User: The target is a DUF3757 domain-containing protein from Pseudomonas: MTMEIKKVSAGIIAMLAVVGNAYATTMTCPAVASISQTKEGSGYAYVASAPDAKRWVGENPMAADDDLKKVHFKMASIQKEFVACDYEGKDDAAVRMSLKVMAKPVGKAWTGSICKNVSESVCTFE

The starting binder is a nanobody, numbered sequentially along its chain: EVQLVESGGGLVQAGDSLRLSCTASGRDLDFFYLAWFRQAPGKEREFVSVIRTIYDTTDYADSVRGRFSISADSAKNTVYLQMNSLKPEDTAVYYCAVSRFFSTRGRRTEKYYPHWGQGTQVTVSS

Folding the sequences together gives this model.
Amino acid sequence: MTMEIKKVSAGIIAMLAVVGNAYATTMTCPAVASISQTKEGSGYAYVASAPDAKRWVGENPMAADDDLKKVHFKMASIQKEFVACDYEGKDDAAVRMSLKVMAKPVGKAWTGSICKNVSESVCTFE
Amino acid sequence: EVQLVESGGGLVQAGDSLRLSCTASGRDLDFFYLAWFRQAPGKEREFVSVIRTIYDTTDYADSVRGRFSISADSAKNTVYLQMNSLKPEDTAVYYCAVSRFFSTRGRRTEKYYPHWGQGTQVTVSS
Repeated sequence: MTMEIKKVSAGIIAMLAVVGNAYATTMTCPAVASISQTKEGSGYAYVASAPDAKRWVGENPMAADDDLKKVHFKMASIQKEFVACDYEGKDDAAVRMSLKVMAKPVGKAWTGSICKNVSESVCTFE
Repeated sequence: EVQLVESGGGLVQAGDSLRLSCTASGRDLDFFYLAWFRQAPGKEREFVSVIRTIYDTTDYADSVRGRFSISADSAKNTVYLQMNSLKPEDTAVYYCAVSRFFSTRGRRTEKYYPHWGQGTQVTVSS
């Protein structure tokens, strides 16, 4: 079974693949439920999937095991070379996820490069 | 590979002002906390001040609150410490430190800052 068959569709059918890519540019911060944690030293590392095989990553050496249960999305921020997603909750629980992309805000929920909202789905960027 | 270079230290008299600068260079300059610490002769290194990028919120050690002011210029990757009403007790080597960790519990704790400058000497004579 040799087949990475896709080869064949490169020519004519590539047009269909191009249509699918038209939607890949709009993103939001990961939902809390999609964030995984791994014990890292005295704290935790965090990861979530992003488009194009990239990953949201975060680290907090002061994190408690149950911080992800306590946090809610607070804001997204667009920096020169990355996007940051901040989640905060009670008992000083805090998680930040970052993604190395050059992005710009989409939609009217942004004040400059900052989008504060209760839902990450409102803070769209591309 | 992040490099931090402090400048602006020197010898001053009690009551004088001094402004320290710290410029970051290298790659992946997506820091969340920019901080100043200091170490007096024969003492442990201690927290002085920190600024959260993006939010521009600040925190200070009690011994400097009201006299020192921290600020940042993201376009220049530079953090500043304005030191007013200097006292002989402020004599120390001042270090800048930066972190991508988003931990409200760890913002004052030196072990959660992976990147440090070489320090700049501040000497306050009576």

Where does it sit?

Model: Its CDR1 and CDR2 loops lie against target strands bearing Met75, Phe82, Asp86, Glu88 and Arg96. CDR3 runs along target Glu59 to Met62 and reaches the loop holding Asp91 and Asp92. All structures and binding outcomes here come from computation, not measurement.

User: What does Arg105→Ala do in the binder's CDR3?

Model: Predicted affinity is lower. Arg105 forms a salt bridge with target Asp67 and hydrogen-bonds to the backbone of Met62 and Asp91. Alanine can do neither, which probably explains why the variant cannot be placed reliably.

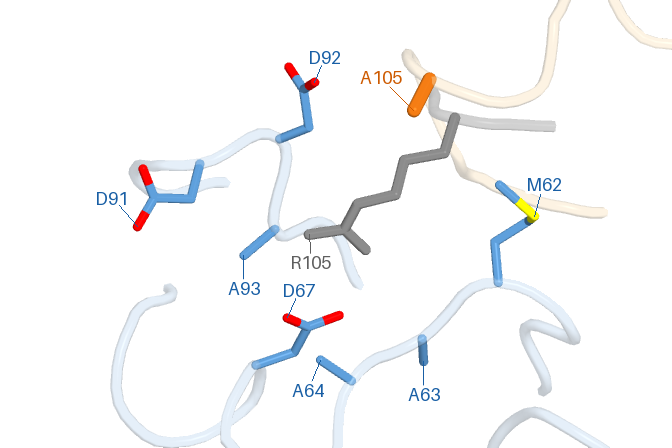
Arg105→Ala near Met62, Asp67 and Asp91, with the old side chain gray, the new one orange and target residues blue. Throughout, dashed lines are the polar contacts of just the one model drawn; the text goes by what most predictions agree on, which may be fewer bonds.

User: And Phe32→Gln + Ile54→His + Tyr55→Pro + Tyr112→Met?

Model: This is a better predicted binder and becomes the best design so far. Gln32 in CDR1 adds a hydrogen bond to target Arg96, and His54 in CDR2 adds one to Gln79. Pro55 loses tyrosine's hydrogen bond to target Asp86 but still touches Met75, while binder Arg52 now pairs with Asp86. Met112 in CDR3 keeps the contacts with target Pro61 and Met62. No single swap can take the credit.

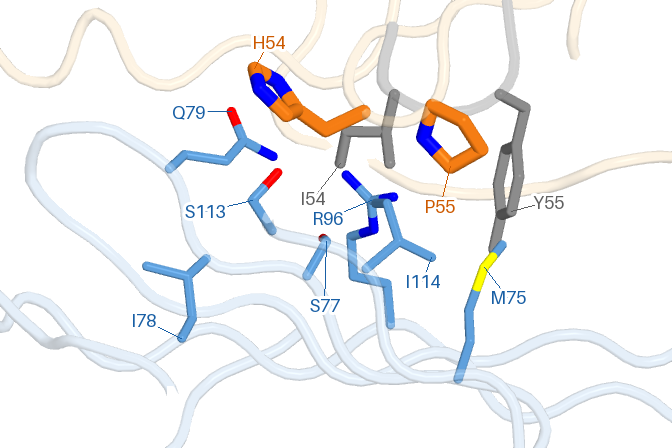
Ile54→His and Tyr55→Pro near target Met75, Ser77 and Gln79.

User: What about Asp30→Val + Thr53→Asp + Phe101→Arg + Arg105→Tyr?

Model: Together they are predicted to impair binding. The nanobody shifts, and its Arg52 loses the salt bridges to target Asp86 and Glu88. Val30 and Asp53 touch target Phe82, and Arg101 trades packing on Glu59 and Pro61 for a hydrogen bond to Asn60. Tyr105 finds no stable partner, again suggesting that arginine suits this acidic spot.

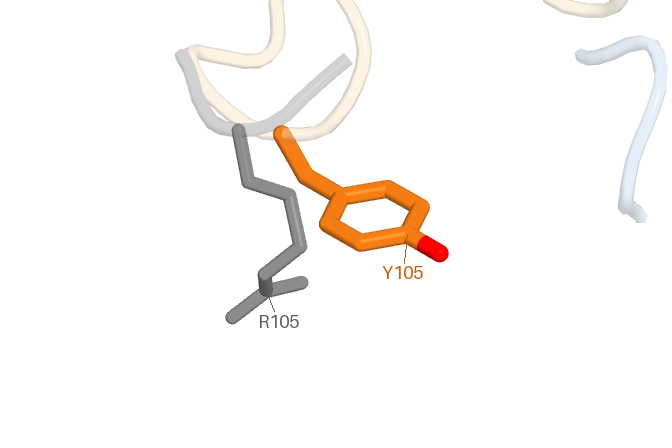
Arg105→Tyr, with the two binders overlaid and no target residue near enough to draw.

User: How does His54→Thr + Phe102→Arg + Lys111→Ile fare?

Model: Predicted affinity is much lower, and no dependable pose emerges. Phe102 in CDR3 rests on target Ala94, Val95 and Arg96, where another positive charge may be unwelcome. The hydrogen bonds from His54 to target Gln79 and Lys111 to target Ser42 are also at stake.

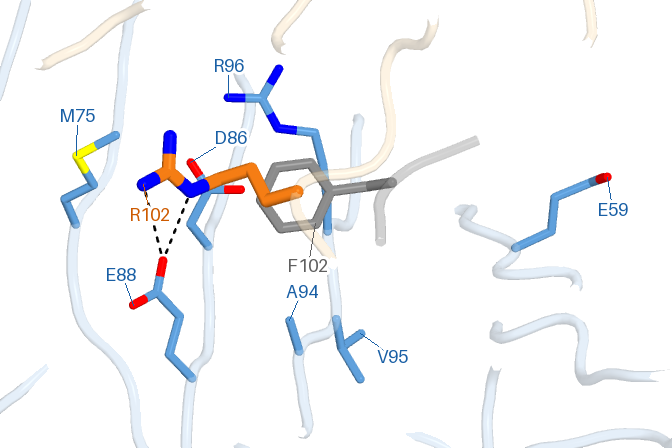
Phe102→Arg near target Ala94, Val95 and Arg96.

User: And Pro55→Ile + Phe102→Ile + Gly106→Pro?

Model: That makes a far poorer predicted binder, with uncertain placement. Isoleucine is hydrophobic but lacks Phe102's flat ring. Proline may strain CDR3 at Gly106, which only grazes target Met62, and Ile55 alters the contact with target Met75. Any of these could contribute.

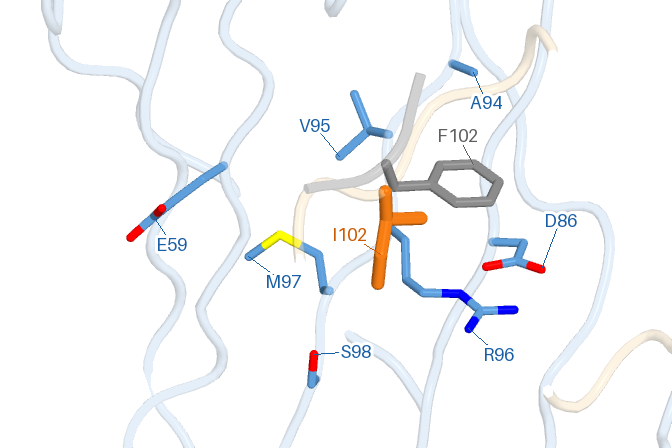
Phe102→Ile, overlaid on the earlier pose near target Ala94, Val95 and Arg96.

User: What happens with Arg52→Ile + His54→Leu + Gly106→Asp?

Model: Predicted affinity is about unchanged, so the swaps are not kept. The pose shifts, and neither Ile52 nor Asp106 holds a lasting contact. Leu54 nestles among target Gln79, Phe82, Ala84 and Arg96. That packing, plus relief of repulsion between binder Arg52 and target Arg96, may offset the lost salt bridges.

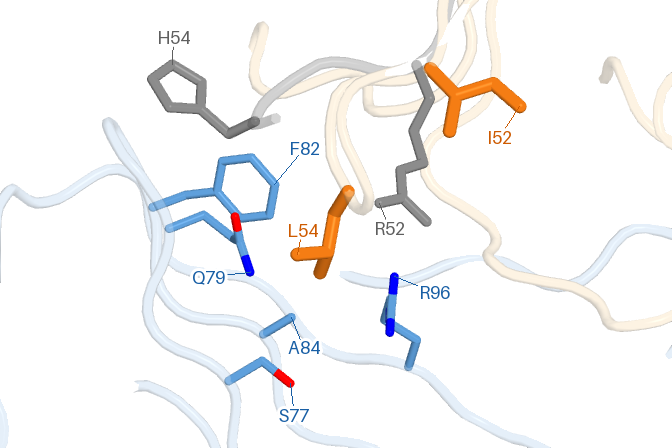
His54→Leu and Arg52→Ile, with the binders overlaid near target Gln79, Phe82 and Arg96.

User: What of Gln32→Tyr + Arg52→Ile + Pro55→Phe + Met112→Tyr?

Model: The set is predicted to impair binding severely, leaving no trustworthy pose. It removes Arg52's salt bridges and puts rings where the binder meets target Arg96, Met75 and Pro61. Crowding is possible, but the starting design has rings at all those positions, so the cause is unclear.

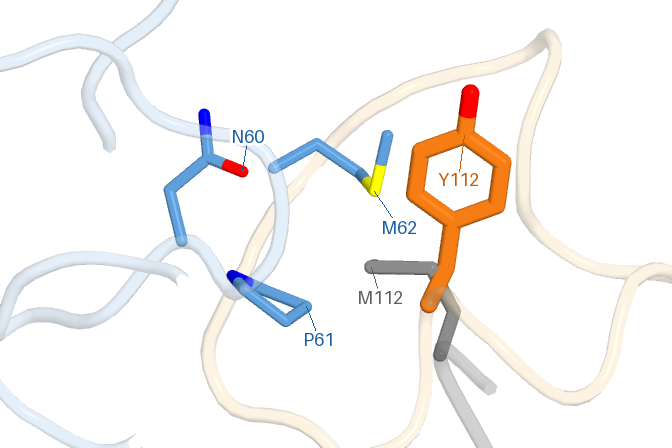
Met112→Tyr near target Asn60, Pro61 and Met62.

User: And Asp30→Ile alone?

Model: Predicted affinity is higher, making this the best design so far. Both side chains touch target Phe82, but a hydrocarbon plausibly suits that ring better. Elsewhere, binder Thr53 gains a backbone hydrogen bond to target Arg96 and binder Arg100 pairs with target Glu59, although Arg52 lets go of target Asp86.

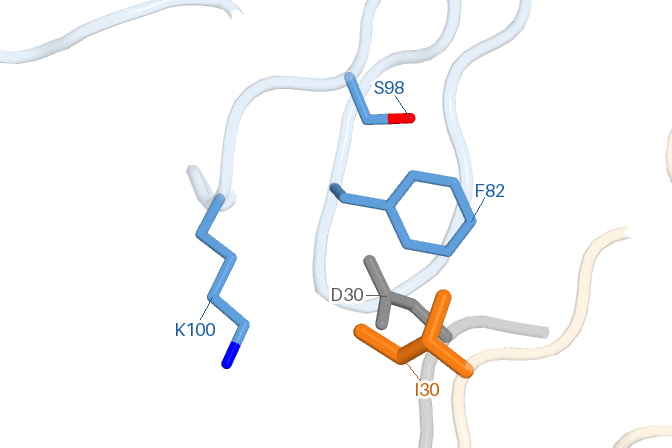
Asp30→Ile near target Phe82, Ser98 and Lys100.

User: What does Arg100→Leu + Phe101→Pro + Ser103→Phe give?

Model: It gives a much poorer predicted binder that cannot be positioned with confidence. These CDR3 swaps remove the salt bridge to target Glu59, the ring against Pro61 and the hydroxyl that bonds to Asn60. Proline may also distort the backbone beside binder Phe102.

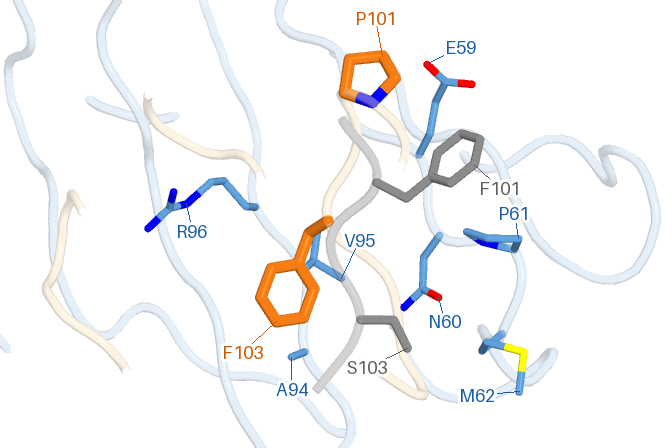
Ser103→Phe and Phe101→Pro, overlaid on the earlier pose near target Glu59, Asn60 and Pro61.

User: And Thr104→Val?

Model: Predicted affinity stays about level, and threonine remains. The similarly shaped valine leans on target Asp92 just as threonine does, so this CDR3 hydroxyl seems dispensable.

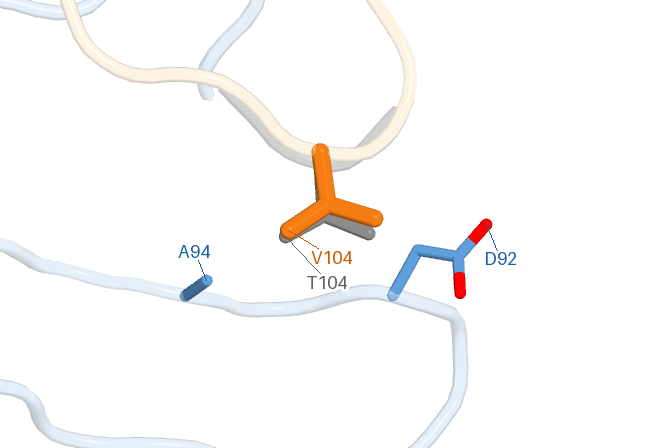
Thr104→Val near target Asp92 and Ala94.

User: How about Ile30→Val?

Model: This swap is predicted to impair binding. Valine still touches target Phe82, but backbone hydrogen bonds from binder Thr53 to target Arg96 and binder Phe102 to target Glu59 disappear. The shorter side chain may seat the nanobody differently.

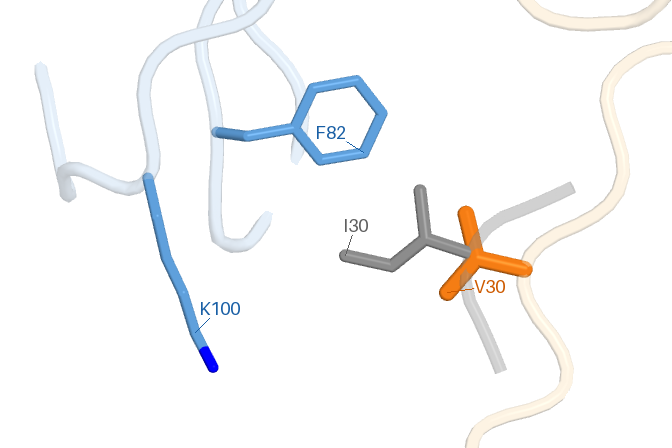
Ile30→Val near target Phe82 and Lys100.

User: And Ile30→Asp + Gln32→Phe + His54→Ile?

Model: Predicted affinity is much higher, and this step, which restores starting residues, yields the best design so far. Phe32 exchanges a hydrogen bond to target Arg96 for packing on Arg96 and Phe82. Ile54 keeps its contacts with target Gln79 and Arg96 and also reaches Phe82, which Asp30 still touches. A hydrophobic cluster around Phe82 plausibly drives the gain, though no swap is isolated.

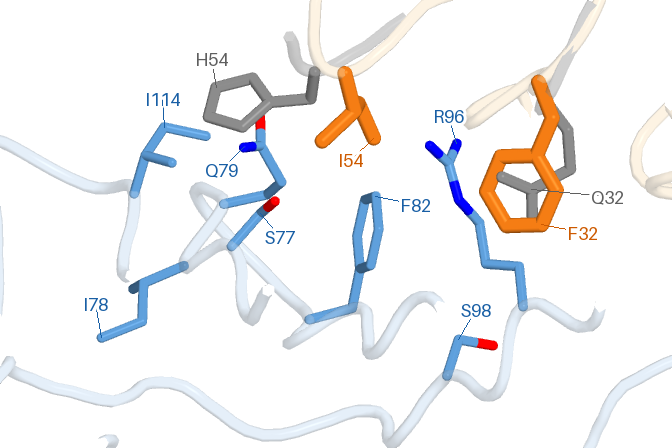
His54→Ile and Gln32→Phe near target Gln79, Phe82 and Arg96.

User: What about Arg52→Trp + Thr53→Ser + Phe102→Ser + Lys111→Leu?

Model: The result is a far poorer predicted binder without a settled pose. Ser102 is probably too small to cover target Ala94 to Arg96. Trp52 cannot form the salt bridge to target Glu88, nor Leu111 the hydrogen bond to Ser42. Ser53 is a milder change, since that position bonds through its backbone.

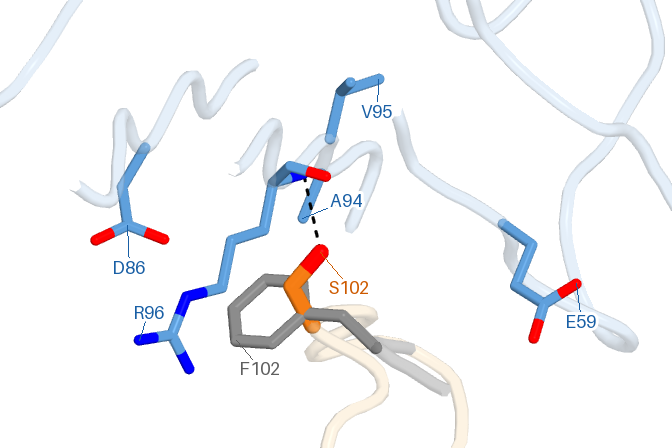
Phe102→Ser near target Ala94, Val95 and Arg96.

User: And Asp30→Glu + Phe32→Leu + Ile54→Trp + Phe101→Leu?

Model: Predicted affinity is sharply lower, and the binder's position is uncertain. The swaps at 30, 32 and 54 all reshape the cluster around target Phe82, where tryptophan may be too bulky. Leu101 also removes the ring lying on target Glu59 and Pro61.

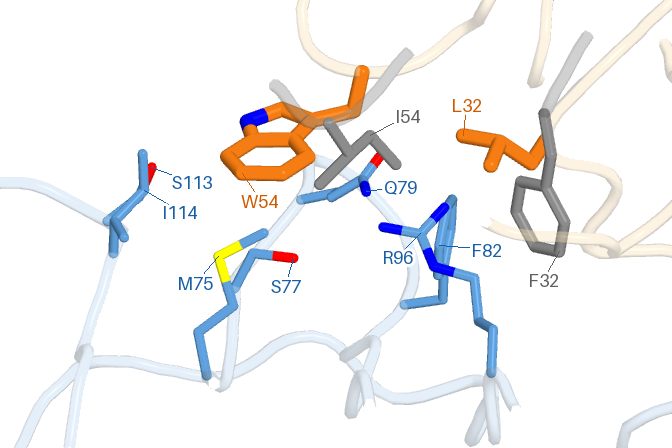
Ile54→Trp and Phe32→Leu near target Gln79, Phe82 and Arg96.

User: What does Phe32→Ser + Ile54→Leu + Pro55→Lys + Phe102→Leu do?

Model: It is predicted to impair binding greatly. Ser32 hydrogen-bonds to target Arg96 and Leu54 moves to Met75 and Ser77, so both leave Phe82. Leu102 still covers target Ala94 to Arg96 but loses the backbone bond to Glu59. A new salt bridge from Lys55 to target Glu88 apparently cannot compensate.

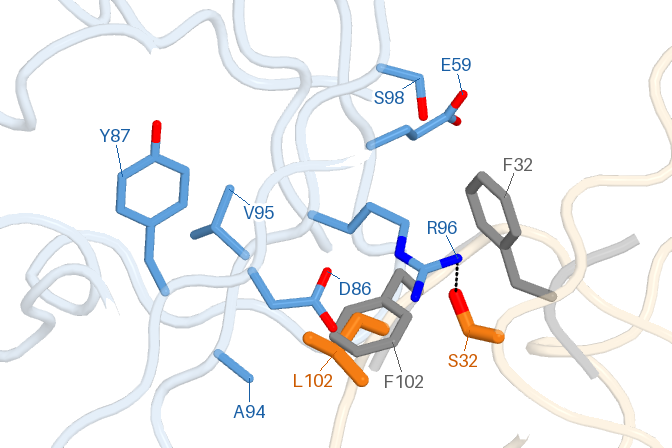
Phe102→Leu and Phe32→Ser near target Glu59, Val95 and Arg96.

User: Which design comes out best overall?

Model: The one made by Ile30→Asp + Gln32→Phe + His54→Ile. It is a far better predicted binder than the start and has a confidently modelled interface, yet differs only by Tyr55→Pro + Tyr112→Met, whose separate effects are unknown.

Its sequence is: EVQLVESGGGLVQAGDSLRLSCTASGRDLDFFYLAWFRQAPGKEREFVSVIRTIPDTTDYADSVRGRFSISADSAKNTVYLQMNSLKPEDTAVYYCAVSRFFSTRGRRTEKMYPHWGQGTQVTVSS

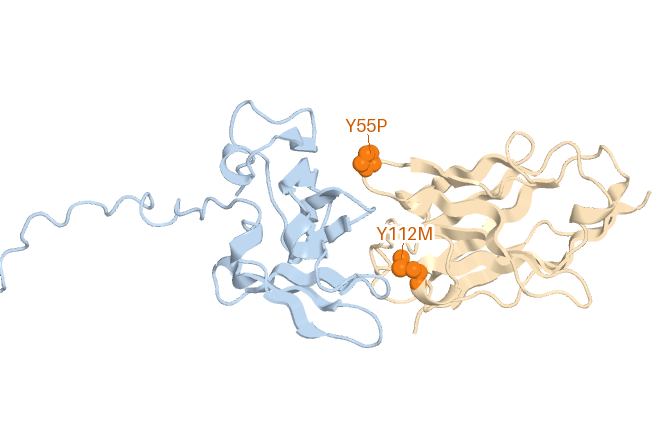
The final complex, with the target pale blue, the binder pale orange and side chains that differ from the start as orange spheres.

User: What does this target want from a binder?

Model: The predictions favor hydrophobic packing around target Phe82, supplied by binder Phe32 and Ile54, with Pro55 against target Met75. Isoleucine at binder position 30 helps in one background but is untested in the final one.

In CDR3, they favor Phe101 on target Pro61, Phe102 across Ala94 to Arg96, a small polar Ser103 at Asn60, and Met112 against Pro61 and Met62. Positive side chains meet the target's acids: Arg105 at Asp67 and, less crucially, Arg52 at Glu88. Binder position 104 accepts threonine or valine.

They argue against removing Arg105's charge or trading the Phe82 packing for polar contacts. Replacing Phe102 and adding prolines to CDR3 also look risky, though those changes always come alongside other swaps.